Changing a nanobody against an Enterococcus protein

The nanobody covered a surface where strands, loops and helices meet, with aromatic and aliphatic side chains lying among polar and charged ones. This surface belongs to a pyridoxamine 5'-phosphate oxidase-like domain-containing protein from Enterococcus.

Target sequence: MTTVEAFKKIMDEQTEIALATSVEGVPNVRIVSFFYDELKKCLFFSTFRGNEKIIEFQKNSNVAFTTIPTENTNHVRVHYAQVKKSECTVYDVAEQWIKKIPSYEENIKQAGAMLELYEIHFTEAIVILGMSSRQTIQL

Starting nanobody: QLQLVESGGGLVQAGGSLRLSCTASGSTYRMGWFRQGPGKEREFVAVIDWDDGSTYYVDSVKGRFTISRDNAKNTLYLQMNSLKSEDTAVYYCAASTTVSFFFQYWGKGTRVTVSS

A model of the two together, with the target as the first chain:
């Protein structure tokens, strides 16, 4: 399995990232659910309108993240990424979201109007496969 | 399997107040309130986002409703003041036990009727 194939497998199977922000040198971090769009080469997540993290993104769009493994230690780390508000709504991407996380169907139906969709763009990622491999890929 | 039990619903005159409670059978990451009025679809009312403690309200209830949580009792509250006839609905407690999901578990609801 190539490093790119491992990247795609991790991004398809893992459902959460720890997303780090920084405002004037003060870091913050939280866990969000995500899906990765291979065609757009970006990660999507949503959050409630007016959430503290949105204010942080507006002040500093530089972010970093790690996926959160559940069964092994395999994960993806991205040190240099940019976050921006998507032109799409959660309704526009609902099919992809629900395919990955089926319970989001009800949440989008009930609260989708209160959610904003965000994109994380990055050009390189570190793929970590247990203790045996640490490889960087380029988009 | 998390269980959610609402209480505190009832009949109240317009301008009155009610406090709804929802007791969870275990720890939760996110809790909120939804409602479904007569002939309407279920709508979001308020949420406490556990990750940063933020609260969010639908515009129609801002300034009148307050969501709060007592972690020691695993209990979510909705203080409803200045009630209007359009607040008449079945109110549902909703929760998640993981950060991956917004809402996984739902209560059976408690009815609130606001009379003129």
């Amino acid at each position: 399995m190539t490093t790119v194939e491992a990247f795609k497998k991790i991004m398809d199977e893992q459902t959460e990232i720890a997303l780090a922000t920084s405002v004037e040198g003060v870091p913050n971090v939280r866990i969000v659910s995500f899906f990765y769009d291979e065609l757009k080469k970006c990660l999507f997540f949503s959050t409630f309108r007016g959430n503290e993290k949105i204010i942080e993104f507006q002040k500093n769009s530089n972010v970093a993240f790690t996926t959160i493994p559940t069964e092994n230690t395999n994960h993806v780390r991205v040190h240099y990424a940019q976050v921006k508000k998507s032109e799409c709504t959660v309704y526009d991407v609902a099919e992809q979201w629900i395919k990955k996380i089926p319970s989001y169907e009800e949440n989008i139906k009930q609260a989708g109007a209160m959610l904003e969709l965000y994109e994380i763009h990055f050009t390189e990622a570190i793929v970590i496969l247990g203790m045996s491999s640490r490889q960087t890929i380029q988009l | 399997q998390l269980q959610l039990v609402e209480s505190g619903g009832g009949l109240v005159q317009a301008g009155g107040s009610l406090r709804l409670s929802c007791t969870a059978s275990g720890s939760t990451y996110r809790m909120g309130w939804f409602r479904q009025g007569p002939g309407k679809e279920r709508e979001f009312v308020a949420v406490i986002d556990w990750d940063d403690g933020s609260t969010y309200y639908v515009d129609s209830v801002k300034g009148r409703f307050t969501i709060s949580r007592d972690n020691a009792k695993n209990t979510l509250y909705l203080q409803m003041n200045s009630l209007k006839s359009e607040d008449t609905a079945v109110y549902y407690c909703a929760a998640s036990t993981t950060v991956s999901f917004f809402f996984q578990y739902w209560g059976k609801g408690t009815r609130v009727t606001v009379s003129s």

Structures and outcomes were computed, not measured, and shifts in binding reflect how a prediction model rated each interface. Residues are numbered sequentially along each chain.

The first design changed binder serine 100 to glutamate. The serine had hydrogen bonded to target Thr15 and Glu16, with a backbone bond to target Ser33. Predicted binding was essentially unchanged, and the starting design stayed. The glutamate lay against target Ile101 and bonded to target Ser103 and Asn107, apparently trading one set of contacts for a comparable one.

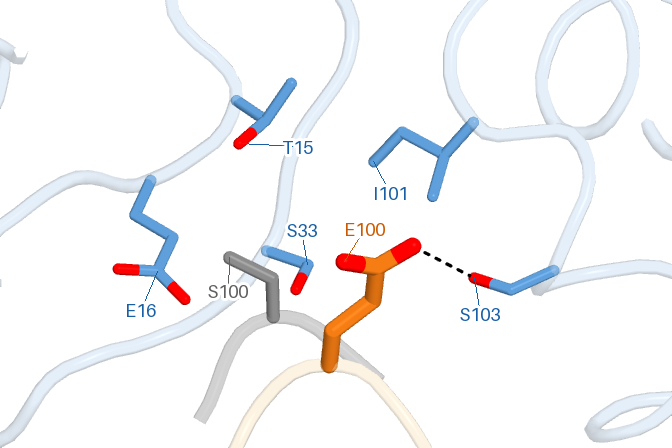
Serine 100 to glutamate, with the old side chain gray, the new one orange, and target Thr15, Glu16, Ser33, Ile101 and Ser103 blue. Throughout, dashed lines are the polar contacts of just the one model drawn; a bond that most other predictions lack is treated as absent in the text.

Changing serine 100 to glycine removed the same hydrogen-bonding side chain. This design scored about level with the start and was set aside. Glycine only grazed target Glu16 and Ser33, suggesting that the serine's bonds were dispensable.

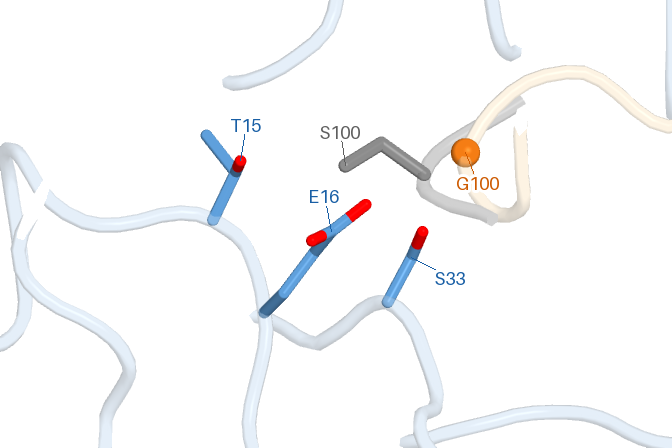
Serine 100 to glycine, with target Thr15, Glu16 and Ser33.

The next design paired serine 100 to glutamate with phenylalanine 101 to histidine, replacing a ring that had rested on target Ile101 and Ser103. It outperformed the start in silico and became the best design so far. Binder His101 stayed against target Ser103, while binder Glu100 took over the contact with target Ile101 and bonded to target Ser103 and Asn107. Glutamate alone had been neutral, so histidine made the difference in this pairing, perhaps because a smaller, polar ring suited the neighboring serine and glutamate.

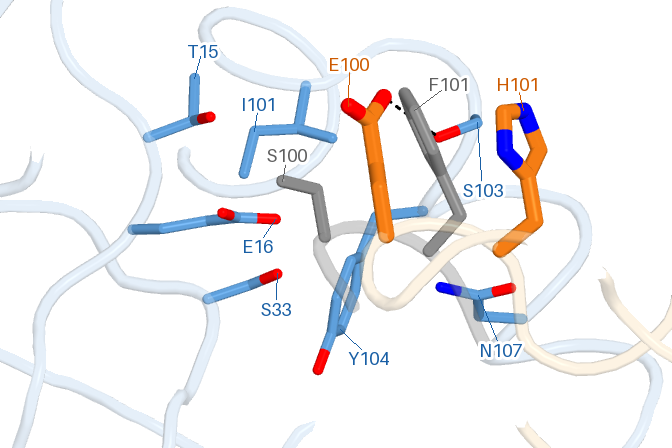
Serine 100 to glutamate and phenylalanine 101 to histidine, with target residues including Ile101, Ser103 and Asn107.

From there, phenylalanine 103 was changed to isoleucine. This binder residue had leaned on target Gln110 and made a backbone hydrogen bond to it. The modelled interaction got weaker. Isoleucine lost those contacts and only brushed target Asn107, and binder Phe102 left target Leu115, so the branched side chain may have unsettled the loop.

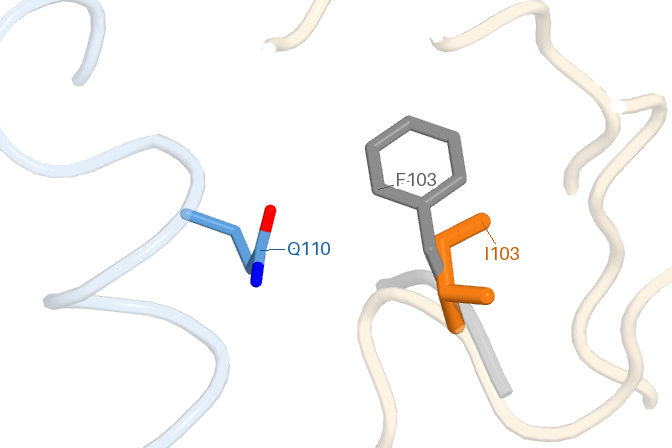
Phenylalanine 103 to isoleucine, with target Gln110.

Phenylalanine 103 to leucine put a differently branched side chain beside target Gln110. It scored below the best design so far. Leucine scarcely reached that glutamine, and binder Phe102 again lost target Leu115. Hydrophobic character alone seemed unable to replace the ring.

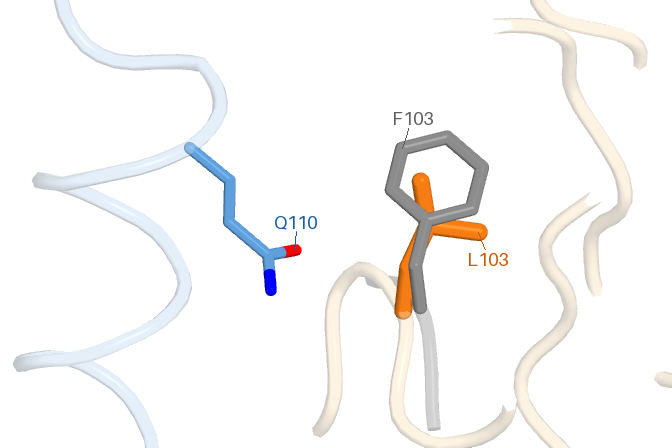
Phenylalanine 103 to leucine, with target Gln110.

Phenylalanine 103 to arginine replaced the ring on target Gln110 with a long, positive side chain. Predicted binding was greatly reduced. The nanobody could not be placed reliably, leaving no contacts to interpret, and the phenylalanine was retained.

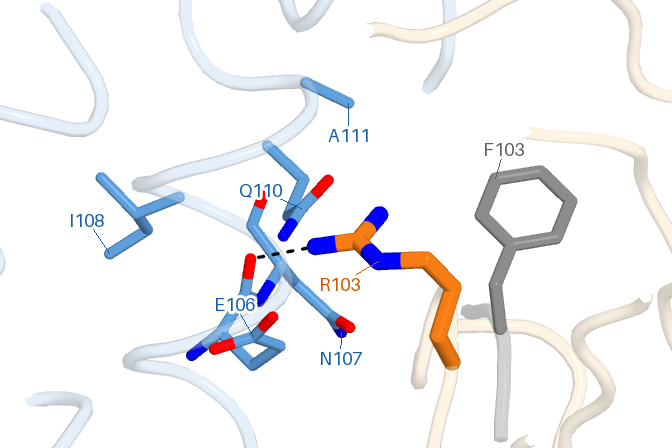
Phenylalanine 103 to arginine, with target Glu106, Asn107, Ile108, Gln110 and Ala111.

On another binder loop, serine 54, which lightly touched target Asn51 and Glu52, was changed to aspartate. Predicted binding stayed about the same, and the change was dropped. Aspartate hydrogen bonded to the backbone of target Glu52 but also approached its negative charge, and the two effects may have cancelled.

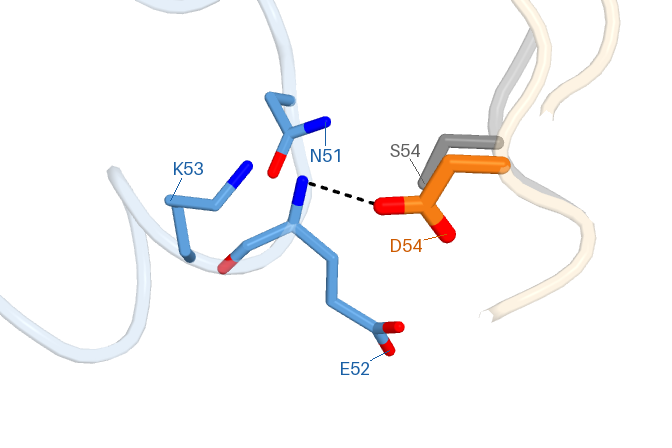
Serine 54 to aspartate, with target Asn51, Glu52 and Lys53.

Next came phenylalanine 102 to histidine. The binder's ring had sat among target Phe48, Tyr104, Asn107, Ala111 and Leu115. This design underperformed the best so far in silico. Histidine gained a hydrogen bond to target Asn107 and touched Glu106 beside it, but left the other pocket residues. The polar bond probably could not repay the lost hydrophobic packing.

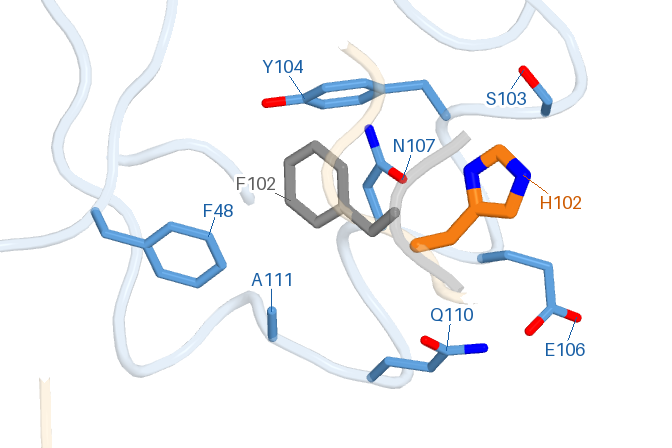
Phenylalanine 102 to histidine, with target residues including Phe48, Tyr104, Glu106 and Asn107.

Binder arginine 30, in marginal contact with target Phe48, was then changed to leucine. The result was expected to be a weaker binder, and arginine stayed. Leucine did settle against the target ring, so the contacts did not explain the loss.

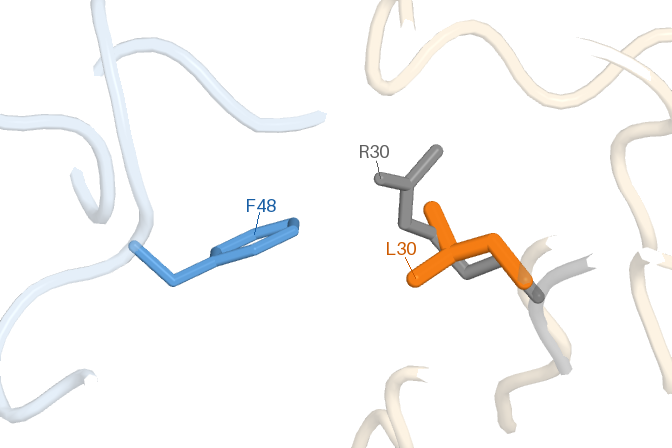
Arginine 30 to leucine, with target Phe48.

Serine 96 to glycine altered a binder residue with no lasting target contact. Predicted binding improved, making this the best design so far. Glycine made no steady contact either, but binder Glu100 gained a hydrogen bond to target Thr15 and a backbone bond to target Ser103, while nearing the negative target Glu16. Binder Phe102 lost target Ala111, and binder Phe103 lost target Gln110. Glycine's backbone freedom may have let the loop settle differently.

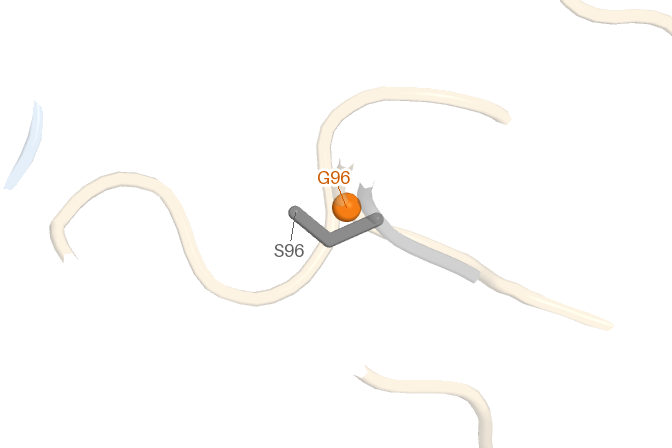
Serine 96 to glycine, with no target residue near enough to draw.

With Gly96 carried forward, binder phenylalanine 102 was changed to asparagine. Its ring had contacted target Phe48, Tyr104, Asn107 and Leu115. The modelled interaction got much weaker. Of those partners, asparagine kept only Asn107, and binder Glu100 lost its hold on target Thr15 and Ile101. As with histidine, a polar side chain seemed unable to anchor the loop in this pocket.

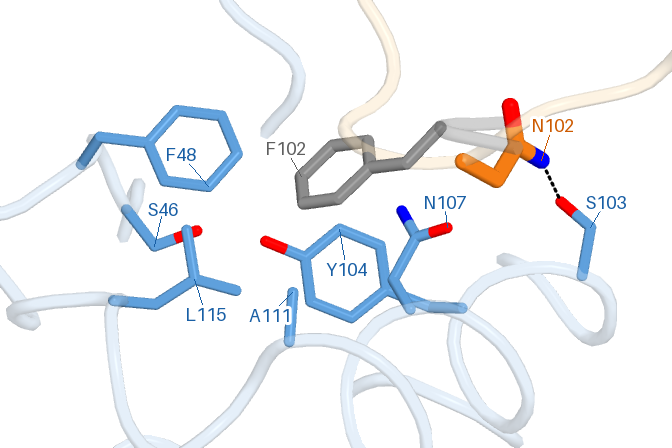
Phenylalanine 102 to asparagine, with target residues including Phe48, Tyr104, Asn107 and Leu115.

Aspartate 49 to glutamate lengthened a binder side chain that had just reached target Asn51. The design scored above the best so far and replaced it. Glutamate only skimmed target Phe48 and Asn51, and binder Arg30 eased away from that phenylalanine. These contacts offered no clear reason for the gain.

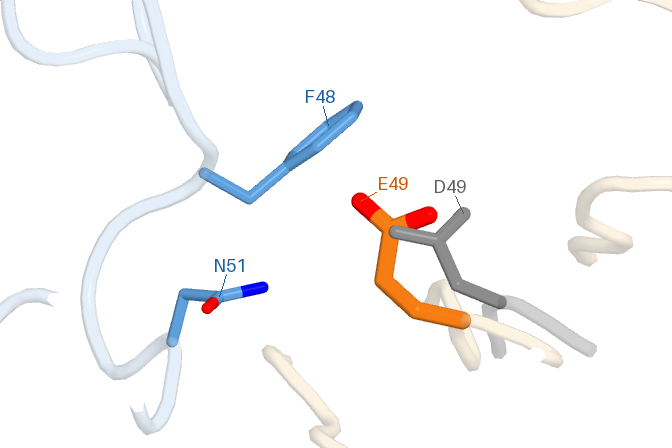
Aspartate 49 to glutamate, with target Phe48 and Asn51.

The following design combined glutamate 49 to methionine with tryptophan 50 to leucine. The glutamate had lain at the edge of target Phe48 and Asn51, while the tryptophan had no consistent target partner. Predicted binding was reduced. Methionine pressed against target Phe48 and leucine made no steady contact, but binder Phe44 lost that target ring and binder Ser54 lost its bond to the backbone of target Glu52. Either change could have been responsible.

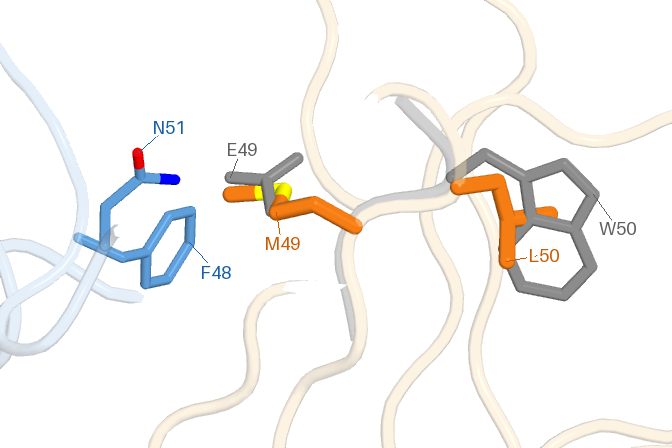
Glutamate 49 to methionine and tryptophan 50 to leucine, with target Phe48 and Asn51.

Glutamate 100 to leucine was then paired with phenylalanine 103 to glutamine. The glutamate had engaged target Thr15, Ile101, Ser103 and Asn107, and the phenylalanine by now rested on target Phe48. The pair scored far below the best design so far. No dependable binding arrangement emerged, and the effects of the two changes could not be separated.

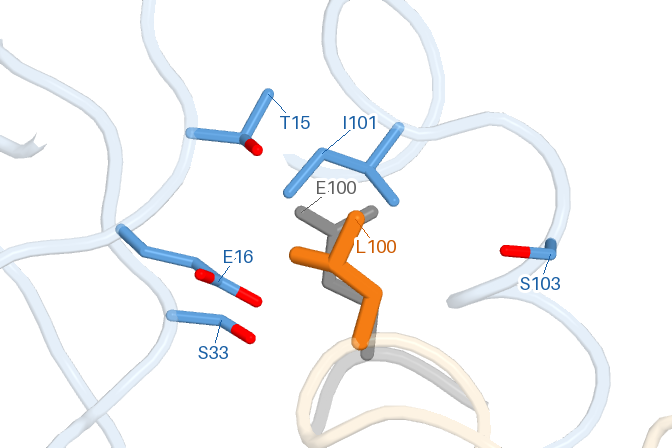
Glutamate 100 to leucine, with target Thr15, Glu16, Ser33, Ile101 and Ser103.

Another design joined glutamate 49 to methionine, near target Phe48 and Asn51, with glutamate 100 to glutamine, removing a charge that bonded to target Thr15 and sat near target Glu16. It underperformed in silico. Glutamine bonded to both of those residues and methionine met target Phe48, yet binder Ser54 lost target Asn51 and Glu52. Both methionine designs lost that serine's hydrogen bond, which hinted at a shared cause without isolating it.

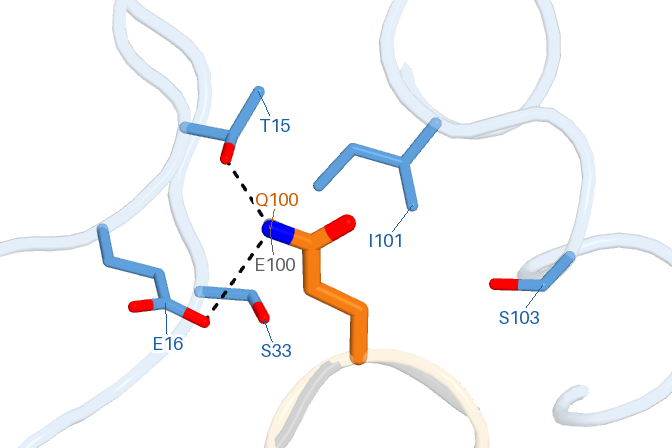
Glutamate 100 to glutamine, with target Thr15, Glu16, Ser33, Ile101 and Ser103.

Glutamate 100 to tyrosine put an aromatic ring in place of the side chain bonded to target Thr15. This was expected to be a weaker binder than the best design so far. Tyrosine kept target Ile101 and Asn107 but lost the bonds to target Thr15 and Ser103, perhaps because it was too bulky for that polar arrangement.

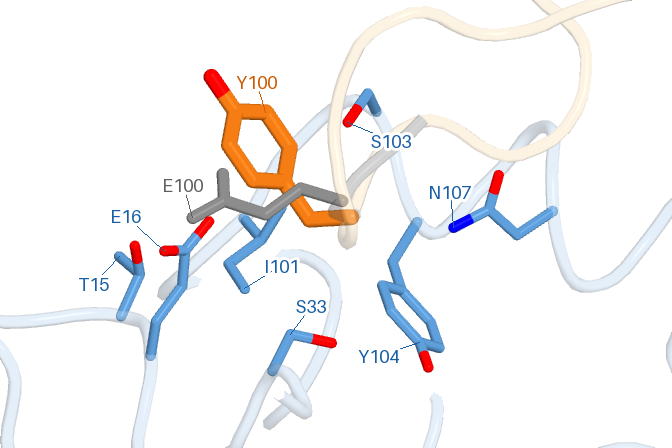
Glutamate 100 to tyrosine, with target residues including Thr15, Ile101, Ser103 and Asn107.

Phenylalanine 103 to asparagine exchanged the binder ring on target Phe48 for a small amide. Predicted binding fell sharply, and the nanobody's placement became uncertain. Together with the earlier replacements, this suggested a need for an aromatic ring here.

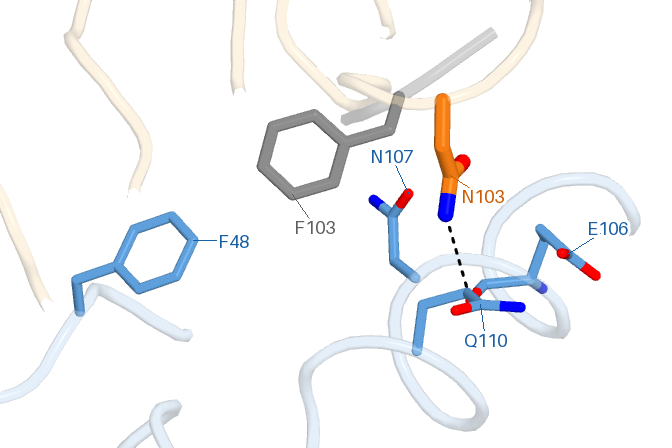
Phenylalanine 103 to asparagine, with target Phe48, Glu106, Asn107 and Gln110.

The best design overall carried aspartate 49 to glutamate, serine 96 to glycine, serine 100 to glutamate and phenylalanine 101 to histidine. It scored far above the start, with a confidently predicted interface.

Final nanobody: QLQLVESGGGLVQAGGSLRLSCTASGSTYRMGWFRQGPGKEREFVAVIEWDDGSTYYVDSVKGRFTISRDNAKNTLYLQMNSLKSEDTAVYYCAAGTTVEHFFQYWGKGTRVTVSS

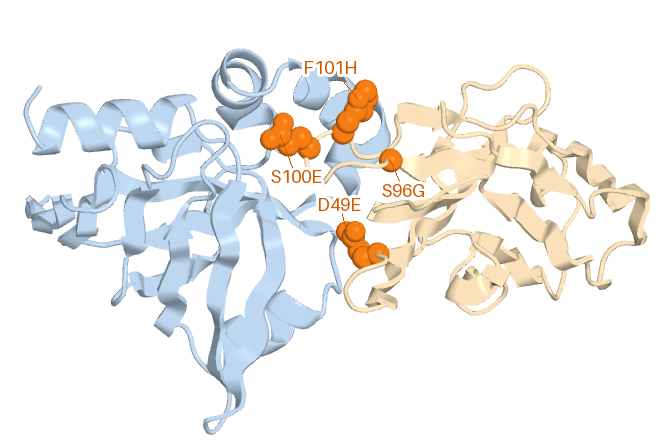
The final complex, with the target pale blue, the binder pale orange and the changed side chains as orange spheres.

The predictions favored a binder built around hydrophobic contact with target Phe48. Binder Phe102 occupied the pocket formed by target Phe48, Tyr104, Asn107 and Leu115, while binder Phe44, Val47 and Phe103 also met that target ring. Around this core, binder Phe34 touched target Gln110, and binder Tyr56 touched target Arg49 and Met114. The polar edge at target Thr15 and Ser103 favored binder Glu100 paired with His101. Glycine at binder position 96 and glutamate at 49 also helped, despite little or no direct contact.

The changes to avoid, by these predictions, were polar residues at binder position 102, nonaromatic residues at 103, tyrosine at 100 and leucine at 30. Adding hydrophobic contact with target Phe48 from binder position 30 or 49 brought no predicted benefit in the designs tried, whereas keeping both loop phenylalanines and adjusting the residues around them did.